A nanobody against a CdvA-like coiled-coil protein

The target, a CdvA-like coiled-coil domain-containing protein from Thermoprotei: MIREFSNVKDLIGYIDSKLMDLRKEFGEVIRYVEELRRKAEAQKKISSILTKLGAEARLVTQAVEIDLKSVKIAFNPSAEYELRYYERYIEDLNQKINKLASMRKDLDAVSTELSELPARIIVMLKDDIPDLIILKL

The starting nanobody (VHH): EVQLVESGGGLVQPGGSLRLSCVGSGRINRADVMGWYRQAPGQEPEFLARIIGTFLPKYADSVKGRFTISRDLAKSTVYLQMDYLKPEDTAVYYCNAKWYDDNDEAWGQGTQVTVSS

The two are predicted to dock like this:
């Protein structure tokens, strides 16, 4: 996606807004994963107790996965199945946050100089993250 | 305001083990990511390991399988268990913490690890 900003302050405002959204999501996902980890441990303990008592509960311990061409559907997945995907999601969020935070610092260090240029600010975005900033005189 | 203090460094023979500790003060338990880095004289700093929250570790290829990061909120401490140490592991080891809410970062002063035959 290509986007034009009126000035450096507006570009920095975009980055700050994206950082705030990602940081909020990061906190929410971390809390859910911690709850999911507790659920997975509790499920393991219950299963162990039931086996010791001679009960063999036939619970769905793996997701029923339907592989459409463009997307996968997981029906009623186990906590362990969900954890694998949420952990990947957290790692991707962490990478995005670190990249945007580094850009924010770098841009802040030169924002005065960039604001003095009589240039159009055109930004090429990849996944809503700046990839290239073009200054056109 | 936040202080990180590393300990557990020292001299060890090749093949030995050390456990580094990094105790944090203040709001350290609210840190989003904690990690370990090292720097040998005349070299660039090297990432070793980080842990997101208390449960999601990641390691540099150079230490994967030998080093283990863990975090104990009750003790406000992050650990680096280092096994099968080699002479090339000789460096000053630094602990790091990041808070995403205000983009803050803290570093410890470092602890020396020397692996020598």

The site lay on two helical stretches of the target, R23 to R37 and L83 to N98, where hydrophobic F26, I30, I90 and I97 sat among charged and polar residues. The nanobody initially reached it through D32 in CDR1, R50, I52, F55 and L56 in CDR2, and Y100 and N103 in CDR3. Numbering is sequential along each chain, with no antibody scheme applied, and all mutations are in the nanobody. Every structure and outcome here was computed, and binding was never measured.

Round 1. I52L left predicted binding essentially unchanged. This CDR2 leucine still lay against target F26 and N94 but no longer reached I90, and nanobody Y100 lost its hydrogen bond to target N98. Either isomer seemed tolerable, and the starting sequence remained the working design.

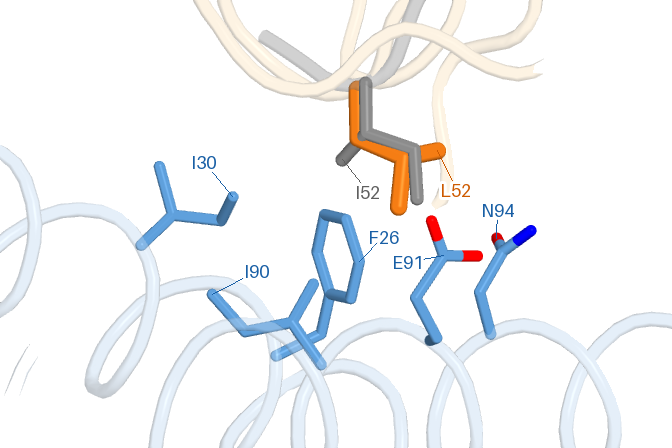
I52L beside target F26, I90 and N94, with the old side chain gray, the new one orange and target residues blue. Dashes in these pictures mark polar contacts in a single prediction; the text follows the consensus of the predictions, so the two can differ.

Round 2. D32E, in CDR1, was predicted to boost binding and was carried forward. Aspartate had touched only target F26, whereas glutamate also reached I30, presumably through its extra methylene. Nanobody V33 gained contact with F26 and I52 with I30, although Y100 gave up its backbone hydrogen bond to target R23.

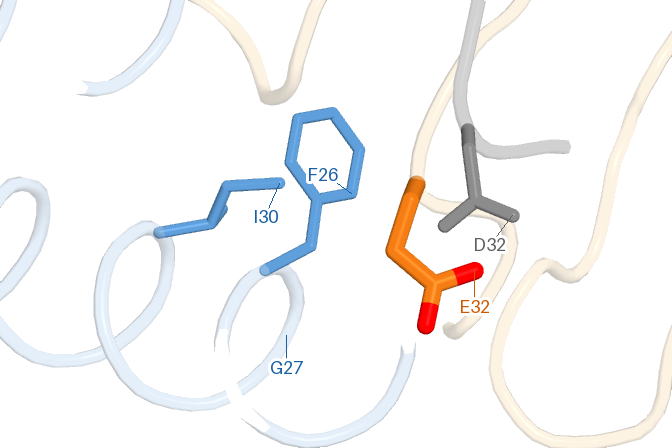
D32E with target F26, G27 and I30.

Round 3. T54I, L56F, Y100S and D101N together were strongly disfavored by the calculation and were dropped. The model could not place this nanobody reliably, so there were no new contacts to interpret. L56 had rested on target E87, I90 and E91, and Y100 on R23, F26 and I97, making those substitutions plausible but unproven culprits.

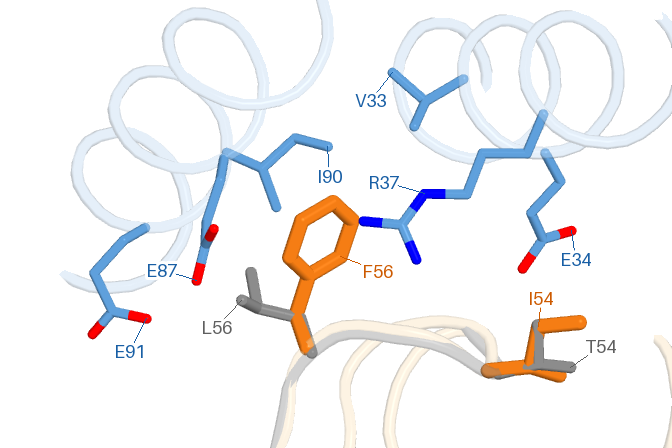
L56F and T54I near target E34, R37, E87, I90 and E91.

Round 4. With Y100H alone, the nanobody was less likely to bind, by the model, and tyrosine stayed. Histidine kept the packing against target R23, F26 and I97 and the hydrogen bond to N94, and even restored the backbone bond to R23. The contacts did not account for the decline.

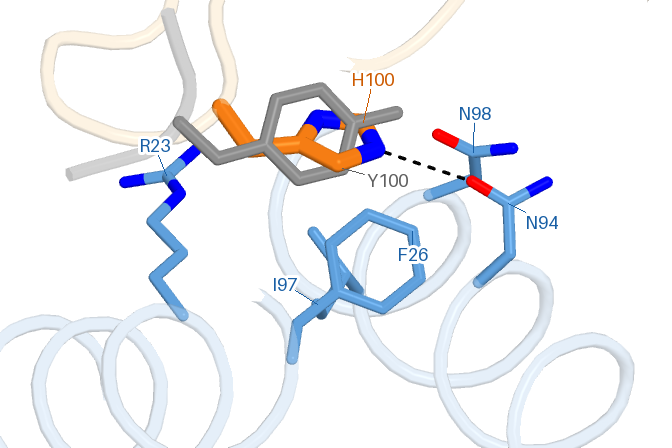
Y100H among target R23, F26, N94 and I97.

Round 5. The calculation favored D101E, which joined the working design. The CDR3 aspartate had only grazed target K24; glutamate packed against it and formed a salt bridge with R31. The longer acid probably reached this basic patch more comfortably. Nanobody T54 also settled against target E34.

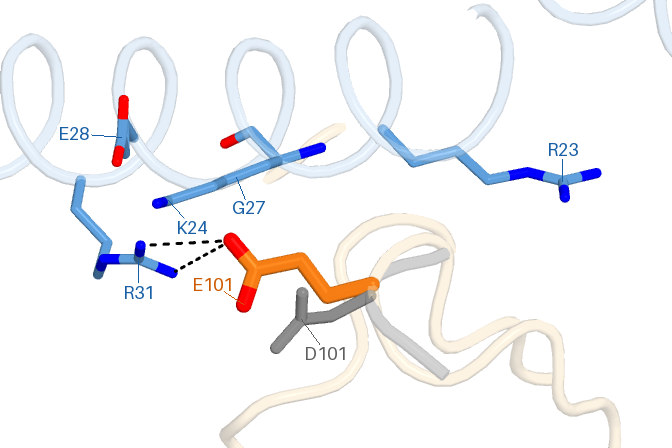
D101E with target K24, G27 and R31.

Round 6. R50L, G53R, L56P and E101V were jointly predicted to diminish binding and were not kept. R53 made a new salt bridge with target E34, but L50 and V101 could not sustain those with E91 and R31. Proline at 56 kept only the contact with target E87. Trading established charge pairs for a new one may have been costly, though no mutation was isolated.

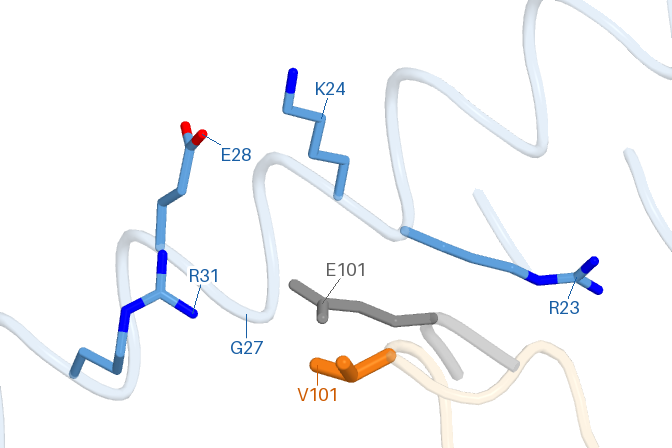
E101V near target K24, G27 and R31.

Round 7. G53L, F55Y, K98N and Y100H together made binding more likely, by the model, and all four were adopted. Leucine packed against target I30 and E34, which glycine had hardly reached. Y55 gave up phenylalanine's contacts with target I30, V33, E34 and I90, stayed on R37 and E87, and added a hydrogen bond to E87.

Nanobody residue 98 had no consistent target contact before or after, while H100 held target F26, I97 and N94 but no longer packed against R23. Since Y100H alone had been disfavored, the CDR2 pair was the likelier source of the gain, but the credit could not be assigned.

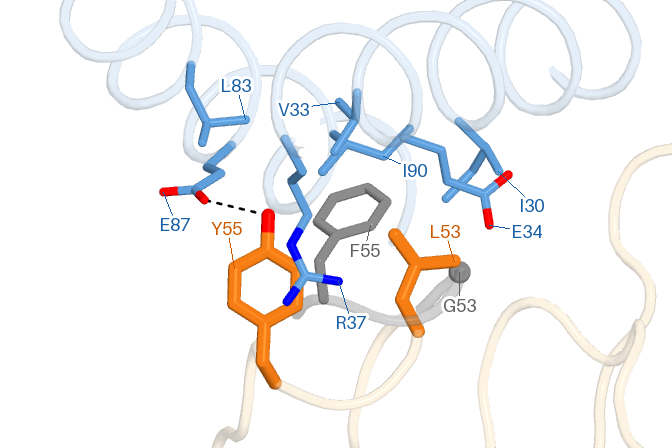
F55Y and G53L with target I30, E34, R37 and E87.

Round 8. R50K was disfavored by the calculation, so arginine remained. Despite keeping the positive charge, lysine lay against target N94 and lost the salt bridge to E91. Arginine's longer reach and broad guanidinium group probably suited that pairing better.

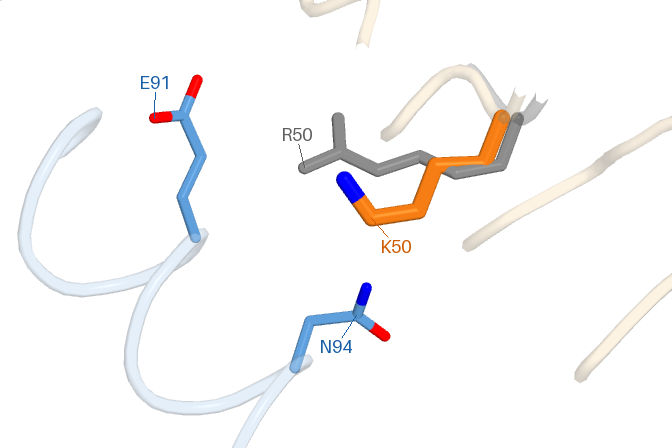
R50K with target E91 and N94.

Round 9. E32V was predicted to diminish binding sharply and was discarded. Valine still touched target F26, but the salt bridge from nanobody R50 to target E91 disappeared. Hydrophobic contact alone seemed insufficient here, and the glutamate may have helped position the neighboring loop.

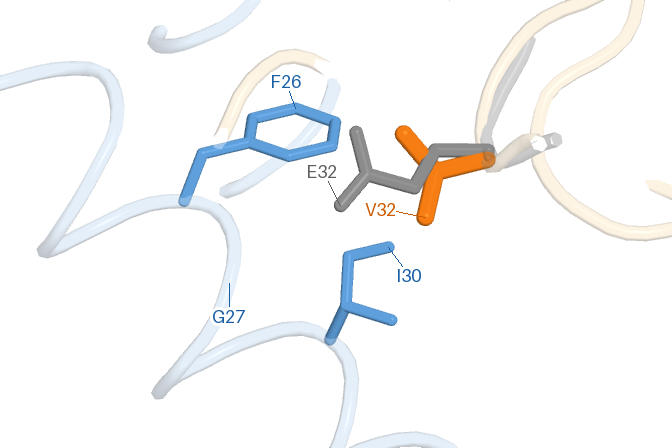
E32V beside target F26 and I30.

Round 10. E32R made the nanobody far less likely to bind, by the model, and glutamate was retained. Arginine kept the contact with target F26 but brought a positive charge near R31, probably causing repulsion. Elsewhere, nanobody V33 left F26, R50 lost its bridge to target E91, and Y55 lost its hydrogen bond to E87.

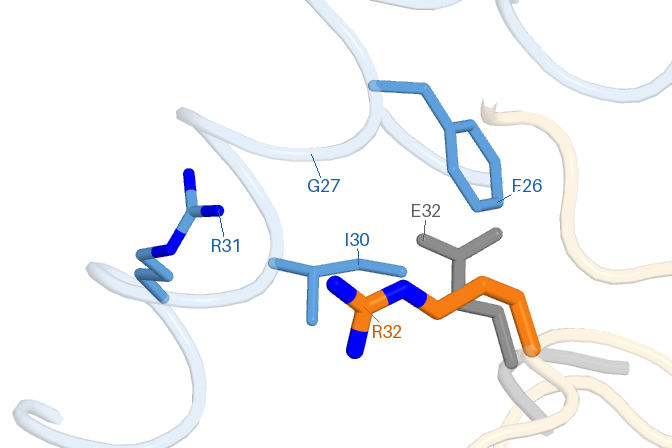
E32R with target F26 and R31.

Round 11. The calculation strongly disfavored the combination of L53I, T54A, Y55D and E101Y, leaving the working design as it was. I53 held target I30 but not E34, A54 made no lasting contact, and D55 kept R37 but lost E87. Y101 lay along target K24 and G27 without the R31 salt bridge. The lost polar interactions offered a likely explanation, though their shares were unclear.

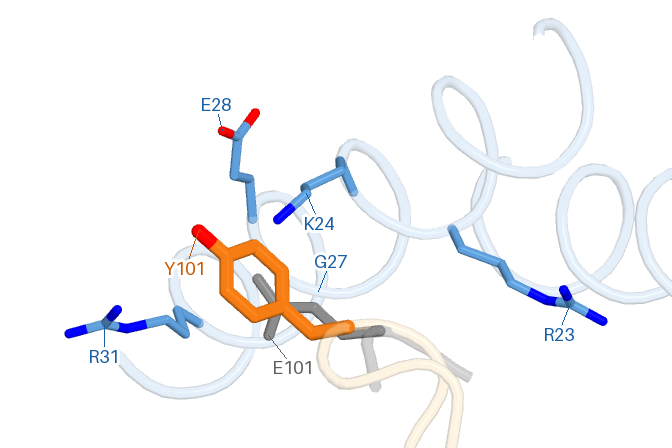
E101Y near target K24, G27 and R31.

Round 12. Y55E was predicted to diminish binding and was set aside. Glutamate gained a salt bridge with target R37, but it also sat near the acidic E87, to which tyrosine had been hydrogen bonded. Between these opposite charges, a neutral hydroxyl appeared to be the better fit.

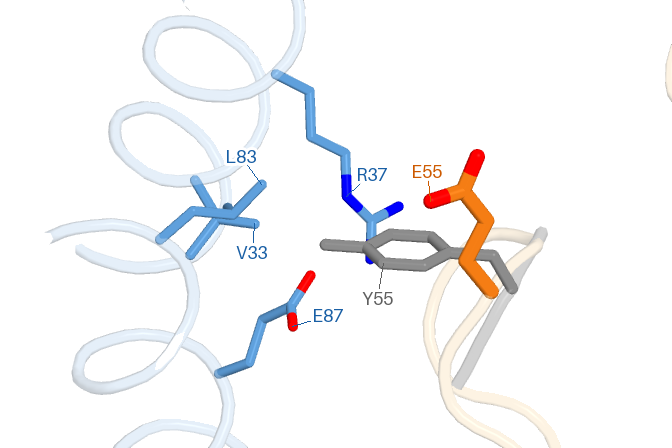
Y55E with target R37 and E87.

Round 13. Reverting with E101D was heavily disfavored by the calculation, and E101 stayed. Aspartate, like glutamate, touched target G27 and paired with R31, so the contacts did not explain the large drop. The result agreed with round 5, however, and the shorter acid may have made the bridge with poorer geometry.

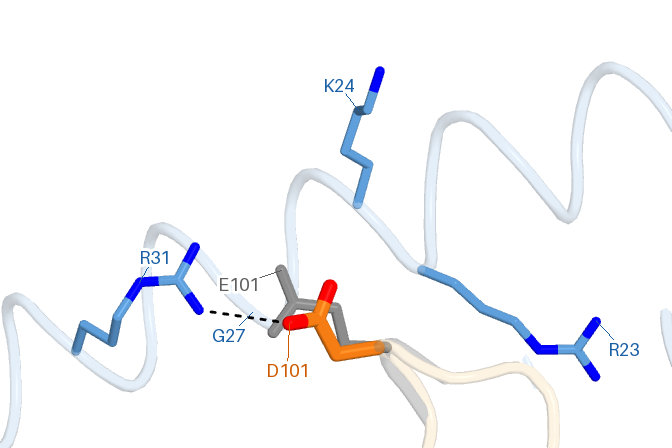
E101D with target G27 and R31.

Round 14. With E32R, L53Y, T54K and E101A, binding was much less likely, by the model, and the set was rejected. No trustworthy arrangement of the complex emerged. E32R had already been strongly disfavored alone, and alanine could not pair with target R31, so little could be learned about the two CDR2 changes.

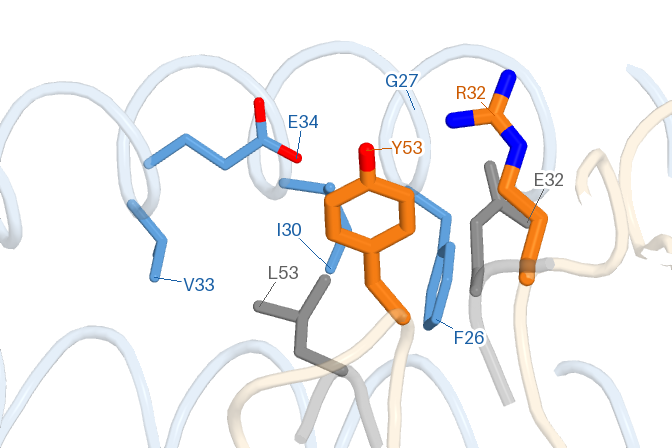
L53Y and E32R near target F26, I30 and E34.

Round 15. For Y55L, the prediction was greatly diminished binding, so tyrosine was kept. Leucine still leaned on target R37 but neither packed against nor hydrogen bonded to E87, and nanobody R50 lost its bridge to target E91. Tyrosine's long, hydroxyl-tipped ring may have helped hold CDR2 against both helical stretches.

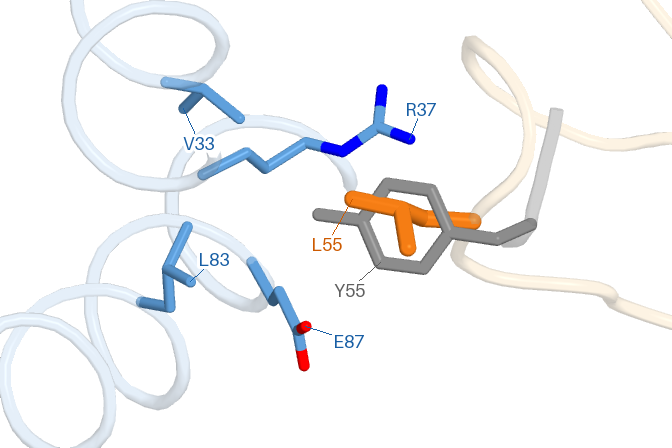
Y55L with target R37 and E87.

Round 16. E32D, L53G, Y55F and N98Q were together strongly disfavored by the calculation and were not adopted. D32 still touched target F26, and nanobody Q98 brushed target N98. G53 lost target I30 and E34, while F55 returned to I30, V33, E34 and I90 without a hydrogen bond to E87. This suggested that broad phenylalanine packing could not replace what the three reversions removed.

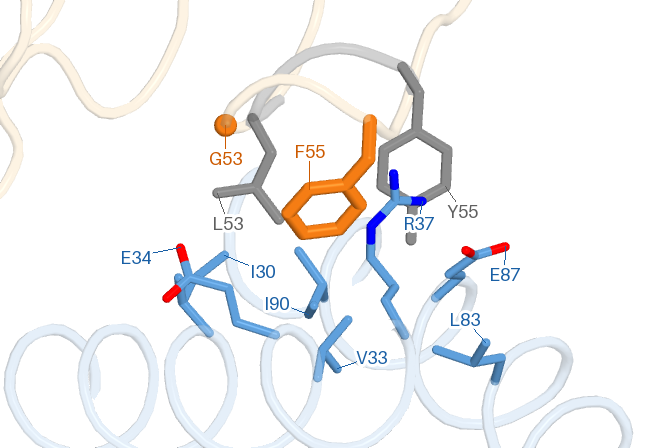
Y55F and L53G with target I30, V33, E34 and E87.

Round 17. H100T made no appreciable difference to predicted binding, and histidine stayed. Threonine preserved the packing on target F26 and I97 but lost the hydrogen bond to N94, while nanobody E32 regained target I30. Neither a ring nor that bond seemed essential in this background.

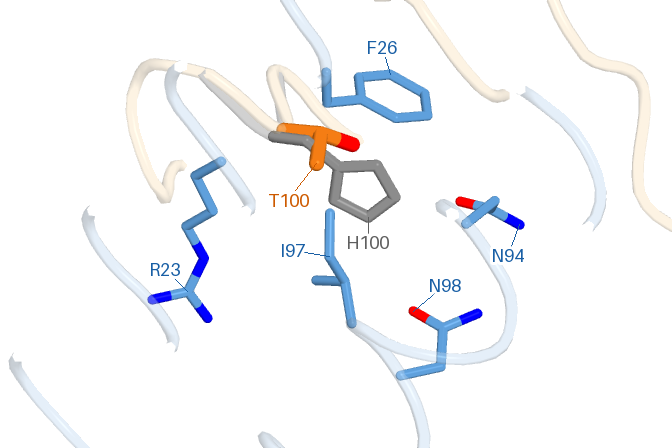
H100T among target F26, N94 and I97.

The best design overall came from round 7 and carried D32E, G53L, F55Y, K98N, Y100H and D101E. It was far more likely to bind than the starting nanobody, by the model, and its interface was predicted with confidence.

The final sequence: EVQLVESGGGLVQPGGSLRLSCVGSGRINRAEVMGWYRQAPGQEPEFLARIILTYLPKYADSVKGRFTISRDLAKSTVYLQMDYLKPEDTAVYYCNANWHEDNDEAWGQGTQVTVSS

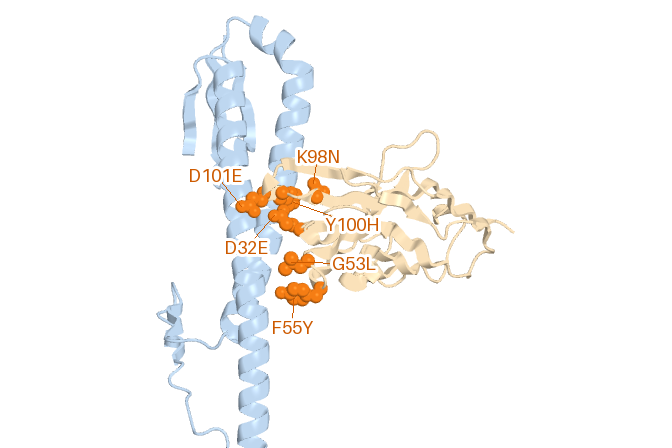
The whole final complex, with the target pale blue, the nanobody pale orange and side chains that differ from the start as orange spheres.

For this target, the predictions favored well-placed charged and polar groups around a modest hydrophobic patch. The clearest preferences were for glutamate at nanobody position 32 against target F26, arginine at 50 paired with E91, tyrosine at 55 spanning R37 and E87, and glutamate at 101 paired with R31. Leucine at 53 covered target I30 and E34, although it was never tested alone, and nanobody L56 and N103 supplied contacts with target E87 and R23.

Position 52 accepted either isoleucine or leucine. Position 100, against target F26 and I97, preferred tyrosine to histidine early on but later took histidine or threonine about equally. The calculations argued against shortening either glutamate to aspartate, putting valine or arginine at 32, substituting lysine at 50, and placing an acid or leucine at 55. Keeping the right charge was often not enough, and side-chain length and shape appeared to matter as well.